# Mutating a nanobody against a Bacillales flagellar protein

The target, a flagellar protein from Bacillales: MMDIFNCPSCNSLFVMTKFRDVCDACYKEEEAKYDKVYAYIRKKINRTASMMQVVKDTGVEEILIIKFVKTGKLRISQFPNLGIPCEKCGTQIKSGRLCDNCGDSLRADLQAFEDEERRLTENLGNDKKNTYYMKDNQEG

The starting nanobody, numbered sequentially along its chain: EVQLVESGGGLVQAGGSLRLFCAASGFSIRFEHVAWLRQAPGKRREWVALINFFGKLNYADSVKDRFTISRDNAKNTVSLQMNSLKPEDTAIYFCARWGMGEPPLWGQGTQVTVSS

Predicted starting complex, target first:
């Protein structure tokens, strides 16, 4: 079913794994770009570079650098002027998908939803057998 | 919760048009490769269209020039405009995303039926 995909960069067929989301040729190109970025920022003179400066000086696309940070391949906590956007609010963060504020907000919304669902179920009383799950697998 | 939800499917006459939507929750679609796939009864799931996180588009030969994939970052959706529909386009259509180091995430699918 999901064994063969079209490479998003070159459209070649490949087998996706947890370690490969592009074909082998495009993966090697990504590794070469990672090496350029890493070599650039590890130099002391470039410690304070902004994302714009890194893109300009290495020629590597910003979204690919974001991928390196989000996947944990590139760690930027020690670089004062580098960041990636929170996926909800755009605030610059050093890792992950959401800033603390957006993560806390999502958790609060989930709690409120669960509380309301429990209250509605209690009010309905005897209609519990009509509840359905739409997914094959549930993680709580 | 992190999920994709497809919508816009239905019954349409041959030659007609439909627009499918893939709505993302819990993550930004801007950073993902997104594909539409379809599965007809008794057939293997096949690739239809792809938009990568650079914005590059690719289409299966069978739908080229009839289908258009697009991404709306403000609405956090990817859509598939399907024109000049044929009975052989009848299938369950799925969207999927990957590209930022997590396993592919799939929607539940939406049925498209093209009658002759």
């Amino acid at each position: 079913m999901m064994d063969i995909f079209n490479c998003p960069s070159c459209n070649s067929l490949f087998v996706m794994t947890k370690f490969r989301d592009v074909c082998d040729a495009c993966y090697k190109e990504e590794e070469a770009k990672y090496d350029k970025v890493y070599a650039y920022i590890r130099k002391k003179i470039n410690r304070t570079a902004s994302m714009m400066q890194v893109v300009k000086d290495t020629g590597v696309e910003e979204i690919l650098i974001i991928k390196f940070v989000k996947t944990g391949k590139l760690r930027i906590s020690q670089f004062p002027n580098l960041g990636i956007p929170c996926e909800k609010c755009g605030t610059q963060i050093k890792s992950g998908r959401l800033c603390d504020n957006c993560g806390d907000s999502l958790r609060a919304d989930l709690q409120a939803f669960e509380d309301e669902e429990r209250r509605l179920t209690e009010n309905l009383g005897n209609d519990k057998k009509n509840t359905y799950y739409m997914k094959d697998n549930q993680e709580g | 919760e992190v999920q994709l939800v497809e919508s816009g499917g239905g019954l349409v006459q041959a030659g007609g048009s439909l627009r499918l939507f893939c709505a993302a929750s819990g993550f930004s679609i801007r950073f993902e490769h997104v594909a539409w796939l379809r599965q007809a009864p008794g057939k293997r799931r096949e690739w239809v269209a792809l938009i990568n996180f650079f914005g590059k588009l690719n289409y299966a030969d069978s739908v080229k020039d009839r289908f258009t994939i697009s991404r709306d970052n403000a609405k956090n959706t990817v859509s598939l405009q399907m024109n000049s529909l044929k009975p052989e386009d009848t299938a369950i259509y799925f969207c999927a995303r990957w590209g930022m180091g997590e396993p592919p995430l799939w929607g539940q699918g939406t049925q498209v039926t093209v009658s002759s």

All structures here are computed, so every effect on binding is a prediction rather than a measurement.

## Glutamate 102 to proline

Problem: What's the binding verdict on changing the binder's glutamate 102 to proline?

Solution: Unfavorable, with much weaker predicted binding. Glu102, in the CDR3 loop, rests against the target's Arg97 and forms a salt bridge with it. Proline removes the charge and restricts the backbone, and either could explain why this design cannot be placed reliably. The starting design remains the running best.

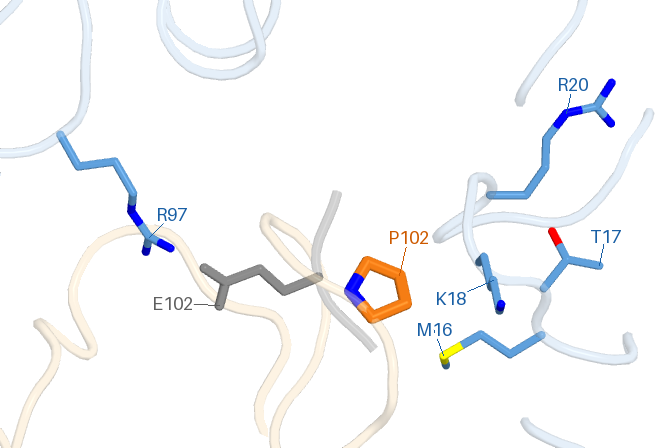
Glutamate 102 to proline near target Met16, Lys18 and Arg97, with the old side chain gray, the new one orange and target residues blue. The close-ups each come from a single predicted structure, whose polar contacts are dashed; the text counts only contacts that most of the models share.

## Glycine 99 to proline

Problem: Would glycine 99 to proline be worth keeping?

Solution: No, predicted binding declines sharply. Gly99 in CDR3 only grazes the target's Asp21 and Lys67, yet the mutant has no dependable binding geometry. The loop may need a backbone shape that proline cannot adopt.

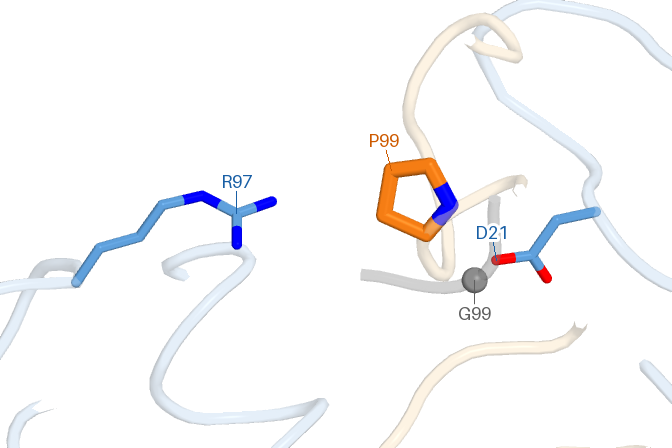
Glycine 99 to proline, overlaid on the earlier design's pose beside target Asp21 and Arg97.

## Arginine 30 to lysine, asparagine 52 to leucine

Problem: Does pairing arginine 30 to lysine with asparagine 52 to leucine raise binding?

Solution: It doesn't; predicted binding falls steeply, and the binder's placement becomes uncertain. Arg30 in CDR1 brushes the target's Ile63 and Pro85, while Asn52 in CDR2 sits against target Pro8 and hydrogen-bonds to its backbone. Leucine's side chain cannot make that bond, though either mutation could be responsible.

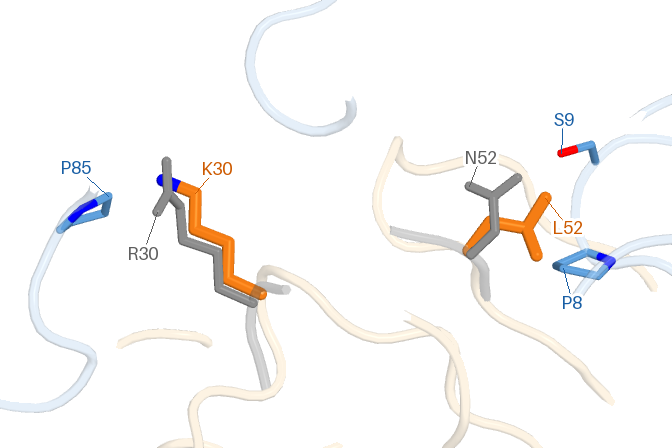
Arginine 30 to lysine and asparagine 52 to leucine, overlaid on the earlier pose near target Pro8, Ser9 and Pro85.

## Phenylalanine 53 to tyrosine, glycine 101 to arginine

Problem: What's the verdict on phenylalanine 53 to tyrosine with glycine 101 to arginine?

Solution: Unfavorable, with far weaker binding expected. Phe53 in CDR2 lies against the target's Ile63 and Lys67, and Gly101 in CDR3 skims target Asp21 and Thr71. The added hydroxyl or the bulky arginine may fit poorly, but there is no trustworthy complex to inspect.

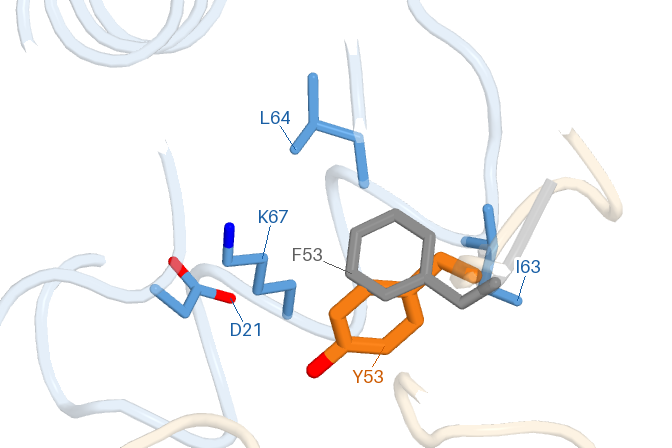
Phenylalanine 53 to tyrosine beside target Asp21, Ile63, Leu64 and Lys67.

## Serine 28 to alanine

Problem: If serine 28 to alanine were adopted, would it be worth keeping?

Solution: Yes, predicted binding improves. Ser28 in CDR1 touches the target's Glu87 and hydrogen-bonds to it through the binder's backbone. Alanine preserves both interactions, so the hydroxyl appears dispensable, although the contacts don't explain the gain. This design becomes the running best.

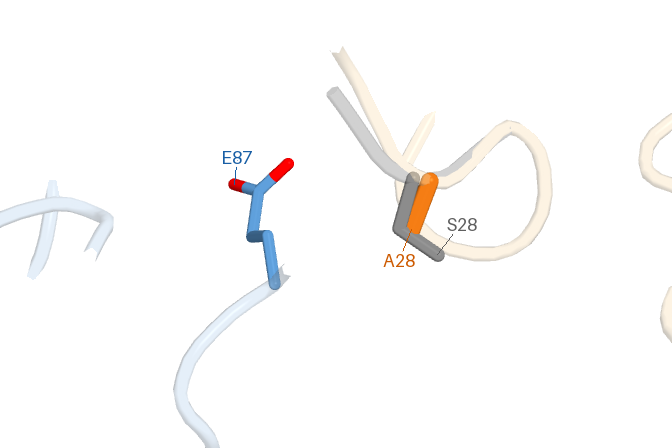
Serine 28 to alanine beside target Glu87.

## Phenylalanine 53 to asparagine

Problem: Does phenylalanine 53 to asparagine strengthen binding?

Solution: It doesn't; computed binding drops a long way. Asn53 still reaches the target's Ile63 but loses Lys67, and a new contact between binder Met100 and target Arg97 does not compensate. A small polar amide probably cannot cover isoleucine and lysine's hydrocarbon stem as the ring does.

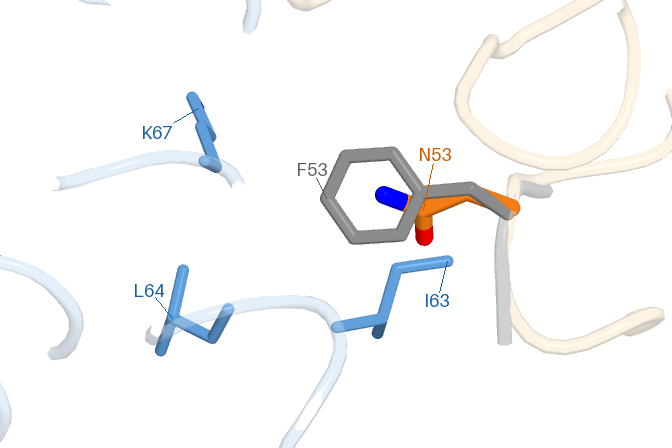
Phenylalanine 53 to asparagine beside target Ile63, Leu64 and Lys67.

## Phenylalanine 27 to asparagine, glycine 99 to glutamine

Problem: How does binding fare with phenylalanine 27 to asparagine and glycine 99 to glutamine?

Solution: Poorly, with much weaker predicted binding and no clear bound arrangement. Phe27 in CDR1 has only marginal contact with the target's Glu87 and Arg97, as Gly99 does with Asp21 and Lys67. Both binder residues may support loop shape, but their effects cannot be separated here.

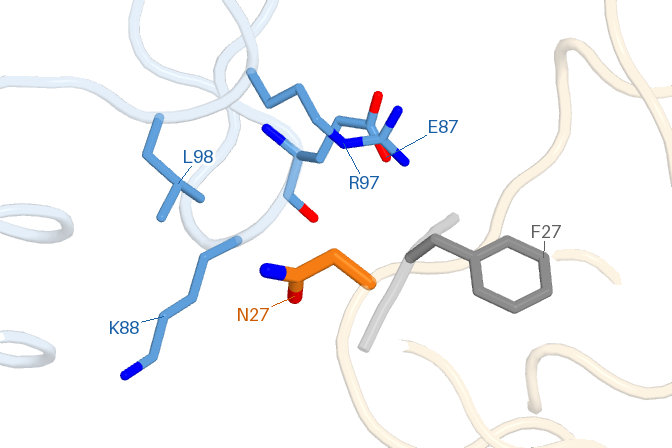
Phenylalanine 27 to asparagine, overlaid on the earlier pose near target Glu87, Lys88, Arg97 and Leu98.

## Asparagine 58 to phenylalanine, glycine 101 to proline

Problem: Are asparagine 58 to phenylalanine and glycine 101 to proline worth adopting together?

Solution: No, modeled binding declines greatly. Phe58 in CDR2 keeps the target's Asn11 and adds Pro8, while Pro101 grazes target Lys18 instead of Asp21 and Thr71. The binder also shifts. Its His33 gains a hydrogen bond to target Asp21, and its Phe31 backbone gains one to Lys70.

In exchange, binder Phe31 leaves target Pro85, Phe54 leaves Glu61, and Lys56 loses its hydrogen bond to the Ser9 backbone. The rearrangement seems to cost more than it adds.

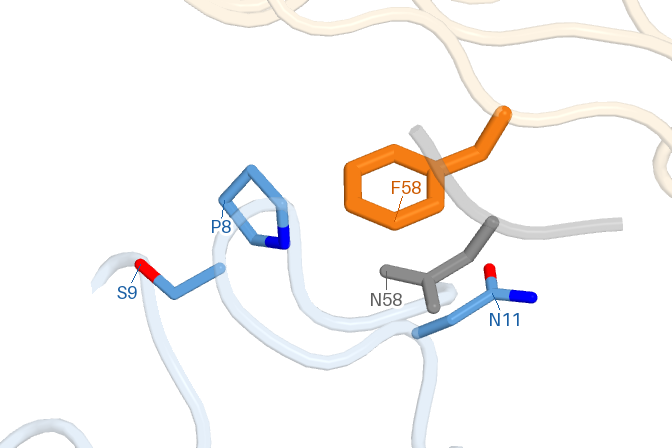
Asparagine 58 to phenylalanine beside target Pro8, Ser9 and Asn11.

## Arginine 30 to tyrosine, leucine 50 to aspartate

Problem: Do arginine 30 to tyrosine and leucine 50 to aspartate raise binding?

Solution: They don't; predicted binding is far lower, with no convincing fit. Leu50 in CDR2 rests on the target's Pro8, where burying a negative charge would probably be costly. Replacing the lightly engaged Arg30 may also contribute.

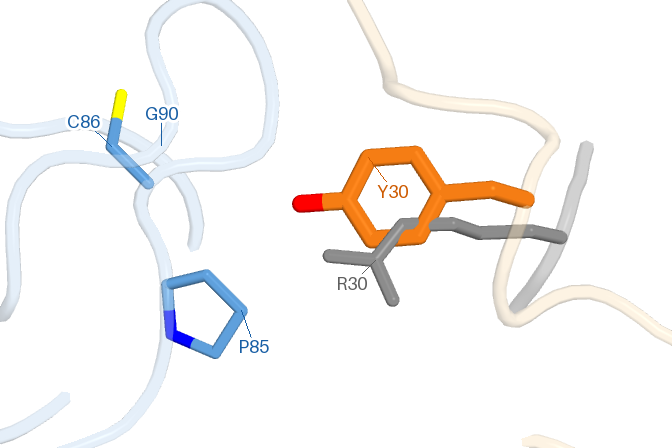
Arginine 30 to tyrosine near target Pro85, Cys86 and Gly90.

## Phenylalanine 31 to leucine

Problem: What's the binding verdict on phenylalanine 31 to leucine?

Solution: Indifferent, with no real change predicted. Phe31 in CDR1 nestles against the target's Ile63, Ile66, Pro85 and Glu87. Leucine retains Ile63 and Glu87, suggesting that a smaller hydrophobic side chain supplies most of what matters. The running best keeps phenylalanine.

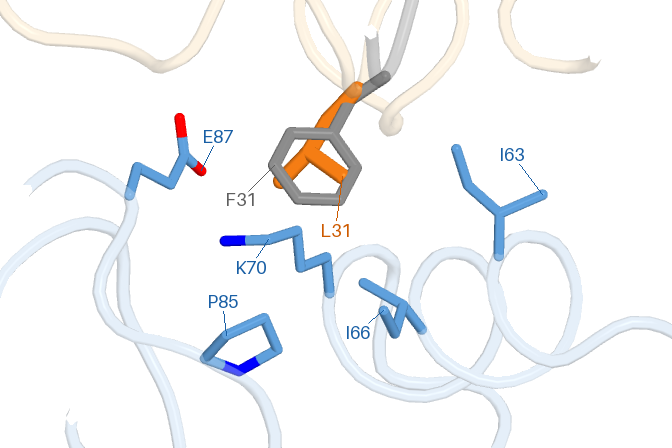
Phenylalanine 31 to leucine among target Ile63, Ile66, Lys70, Pro85 and Glu87.

## Proline 104 to valine

Problem: Would proline 104 to valine be worth keeping?

Solution: Yes, binding is predicted to improve. Pro104 in CDR3 contacts the target's Met16, and valine holds that contact while also reaching Phe5. Its branched side chain may cover this hydrophobic patch better, or the freer backbone may help. Val104 joins Ala28 in the running best.

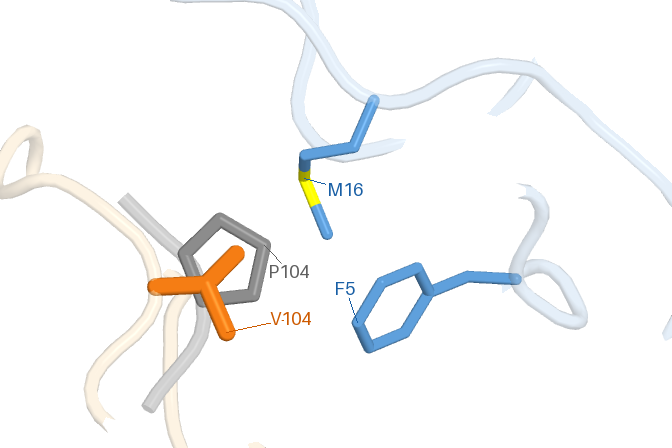
Proline 104 to valine beside target Phe5 and Met16.

## Glutamate 102 to lysine

Problem: Does glutamate 102 to lysine raise binding?

Solution: It doesn't; it lowers predicted binding severely. Glu102 only just reaches the target's Arg97 in the running best, but lysine brings a positive charge close to that arginine. Repulsion is the likely cost, so even a light contact can be sensitive to charge.

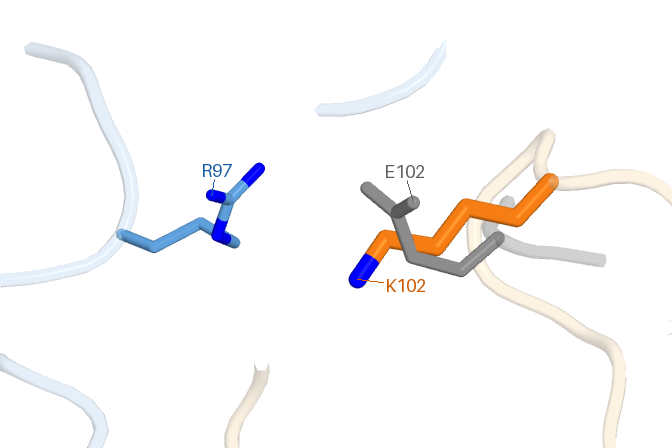
Glutamate 102 to lysine beside target Arg97.

## Arginine 30 to methionine

Problem: What's the verdict on arginine 30 to methionine?

Solution: Unfavorable, with weaker binding expected. Arg30 brushes the target's Ile63 and Pro85, whereas methionine keeps only the touch on Ile63. Such faint contacts don't readily explain the decline.

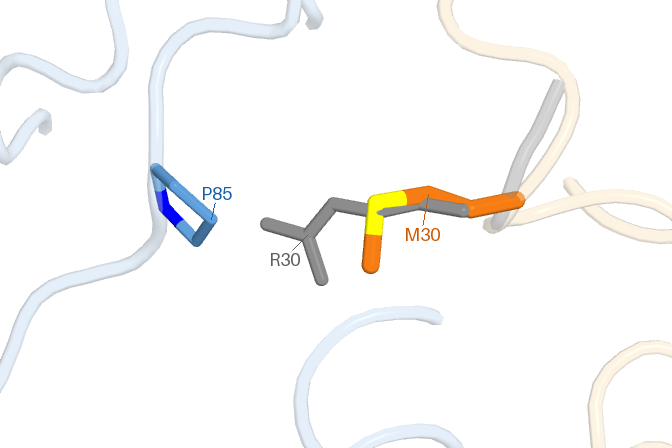
Arginine 30 to methionine near target Pro85.

## Asparagine 58 to glycine, tryptophan 98 to phenylalanine

Problem: Is asparagine 58 to glycine with tryptophan 98 to phenylalanine worth adopting?

Solution: No, computed binding declines steeply. In CDR3, Phe98 still meets the target's Phe5, Pro8, Met16 and Asp21, but lacks the ring NH with which tryptophan hydrogen-bonds to the Asp21 backbone. Gly58, meanwhile, gives up most of the contact with target Asn11. Either loss could matter.

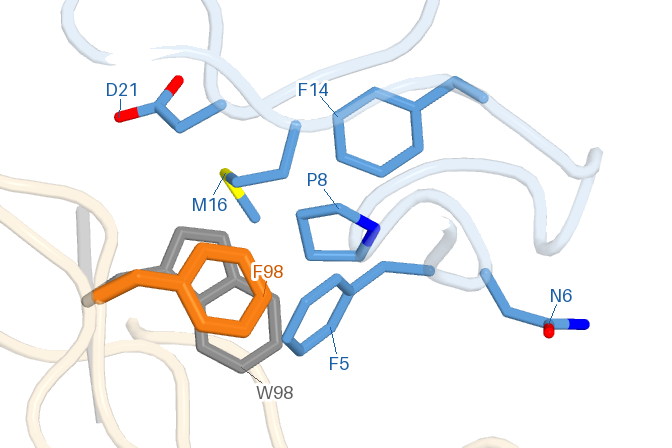
Tryptophan 98 to phenylalanine among target Phe5, Pro8, Met16 and Asp21.

## Phenylalanine 53 to glutamate

Problem: Does phenylalanine 53 to glutamate improve binding?

Solution: It doesn't; predicted binding is much weaker, and the binder's position is unresolved. Glutamate could in principle pair with the target's Lys67, but it removes the ring covering that residue and Ile63. As with asparagine, the result suggests that this spot prefers nonpolar bulk.

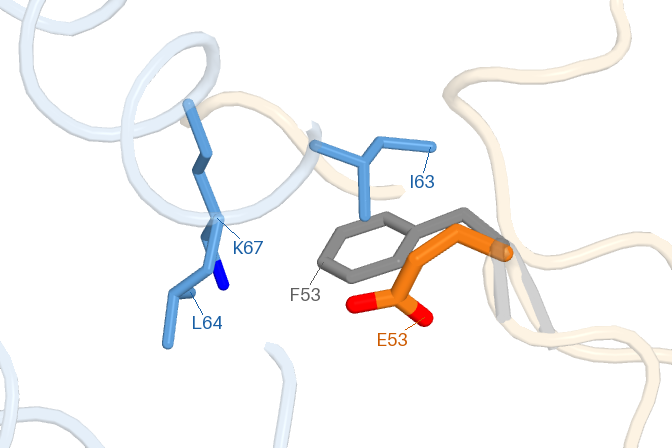
Phenylalanine 53 to glutamate beside target Ile63, Leu64 and Lys67.

## Glutamate 32 to arginine, leucine 50 to histidine

Problem: What's the binding verdict on glutamate 32 to arginine with leucine 50 to histidine?

Solution: Favorable, with stronger predicted binding. Glu32 in CDR1 forms a salt bridge with the target's Arg97 but sits near the like-charged Glu87. Arg32 bridges to Glu87 instead. His50 keeps leucine's contact with target Pro8 and adds Asn6.

Elsewhere, the binder's Gly26 backbone gains a hydrogen bond to target Arg97, and the binder's own Arg97 no longer sits close to that positive charge. Framework residues Leu37 and Trp106 pick up target Phe5 and Asp3 respectively, while Val104 loses Phe5. Better charge matching and broader packing may both help, so neither mutation takes sole credit. Both enter the running best.

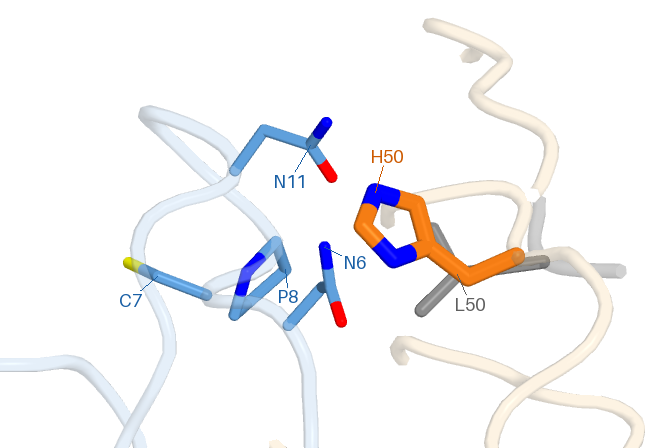
Leucine 50 to histidine beside target Asn6, Cys7, Pro8 and Asn11.

## The resulting design

The best design overall combines serine 28 to alanine, glutamate 32 to arginine, leucine 50 to histidine and proline 104 to valine. It is predicted to bind far better than the starting nanobody, and its interface is modeled with confidence.

Its sequence: EVQLVESGGGLVQAGGSLRLFCAASGFAIRFRHVAWLRQAPGKRREWVAHINFFGKLNYADSVKDRFTISRDNAKNTVSLQMNSLKPEDTAIYFCARWGMGEPVLWGQGTQVTVSS

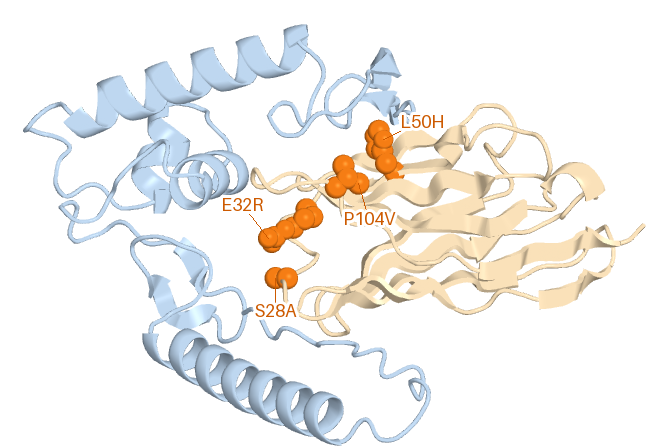
The whole final complex, with the target pale blue, the binder pale orange and side chains that differ from the start as orange spheres.

## What this target wants from a binder

The predictions favor hydrophobic and aromatic cover on two target patches. Around the target's Phe5, Pro8 and Met16, the binder supplies Trp98, Val104, Trp106 and Leu37, joined by His33 and His50. Its Trp98 and Asn52 also donate hydrogen bonds to the target backbone. Around the target's Ile63 and Lys67, the binder supplies Phe53, Phe54, Met100 and Phe31. Phenylalanine is preferred at 53, while leucine serves about as well at 31.

Near the target's Glu87 and Arg97, the predictions favor alanine at binder position 28, arginine at 30, glutamate at 102, and arginine at 32, tested only alongside histidine at 50.

They argue against asparagine or glutamate at 53, lysine or proline at 102, and proline at 99. Every design that replaces the binder's Gly101, Asn52, Asn58 or Trp98 also fares far worse, though always with a second mutation, so keeping those residues is the cautious choice.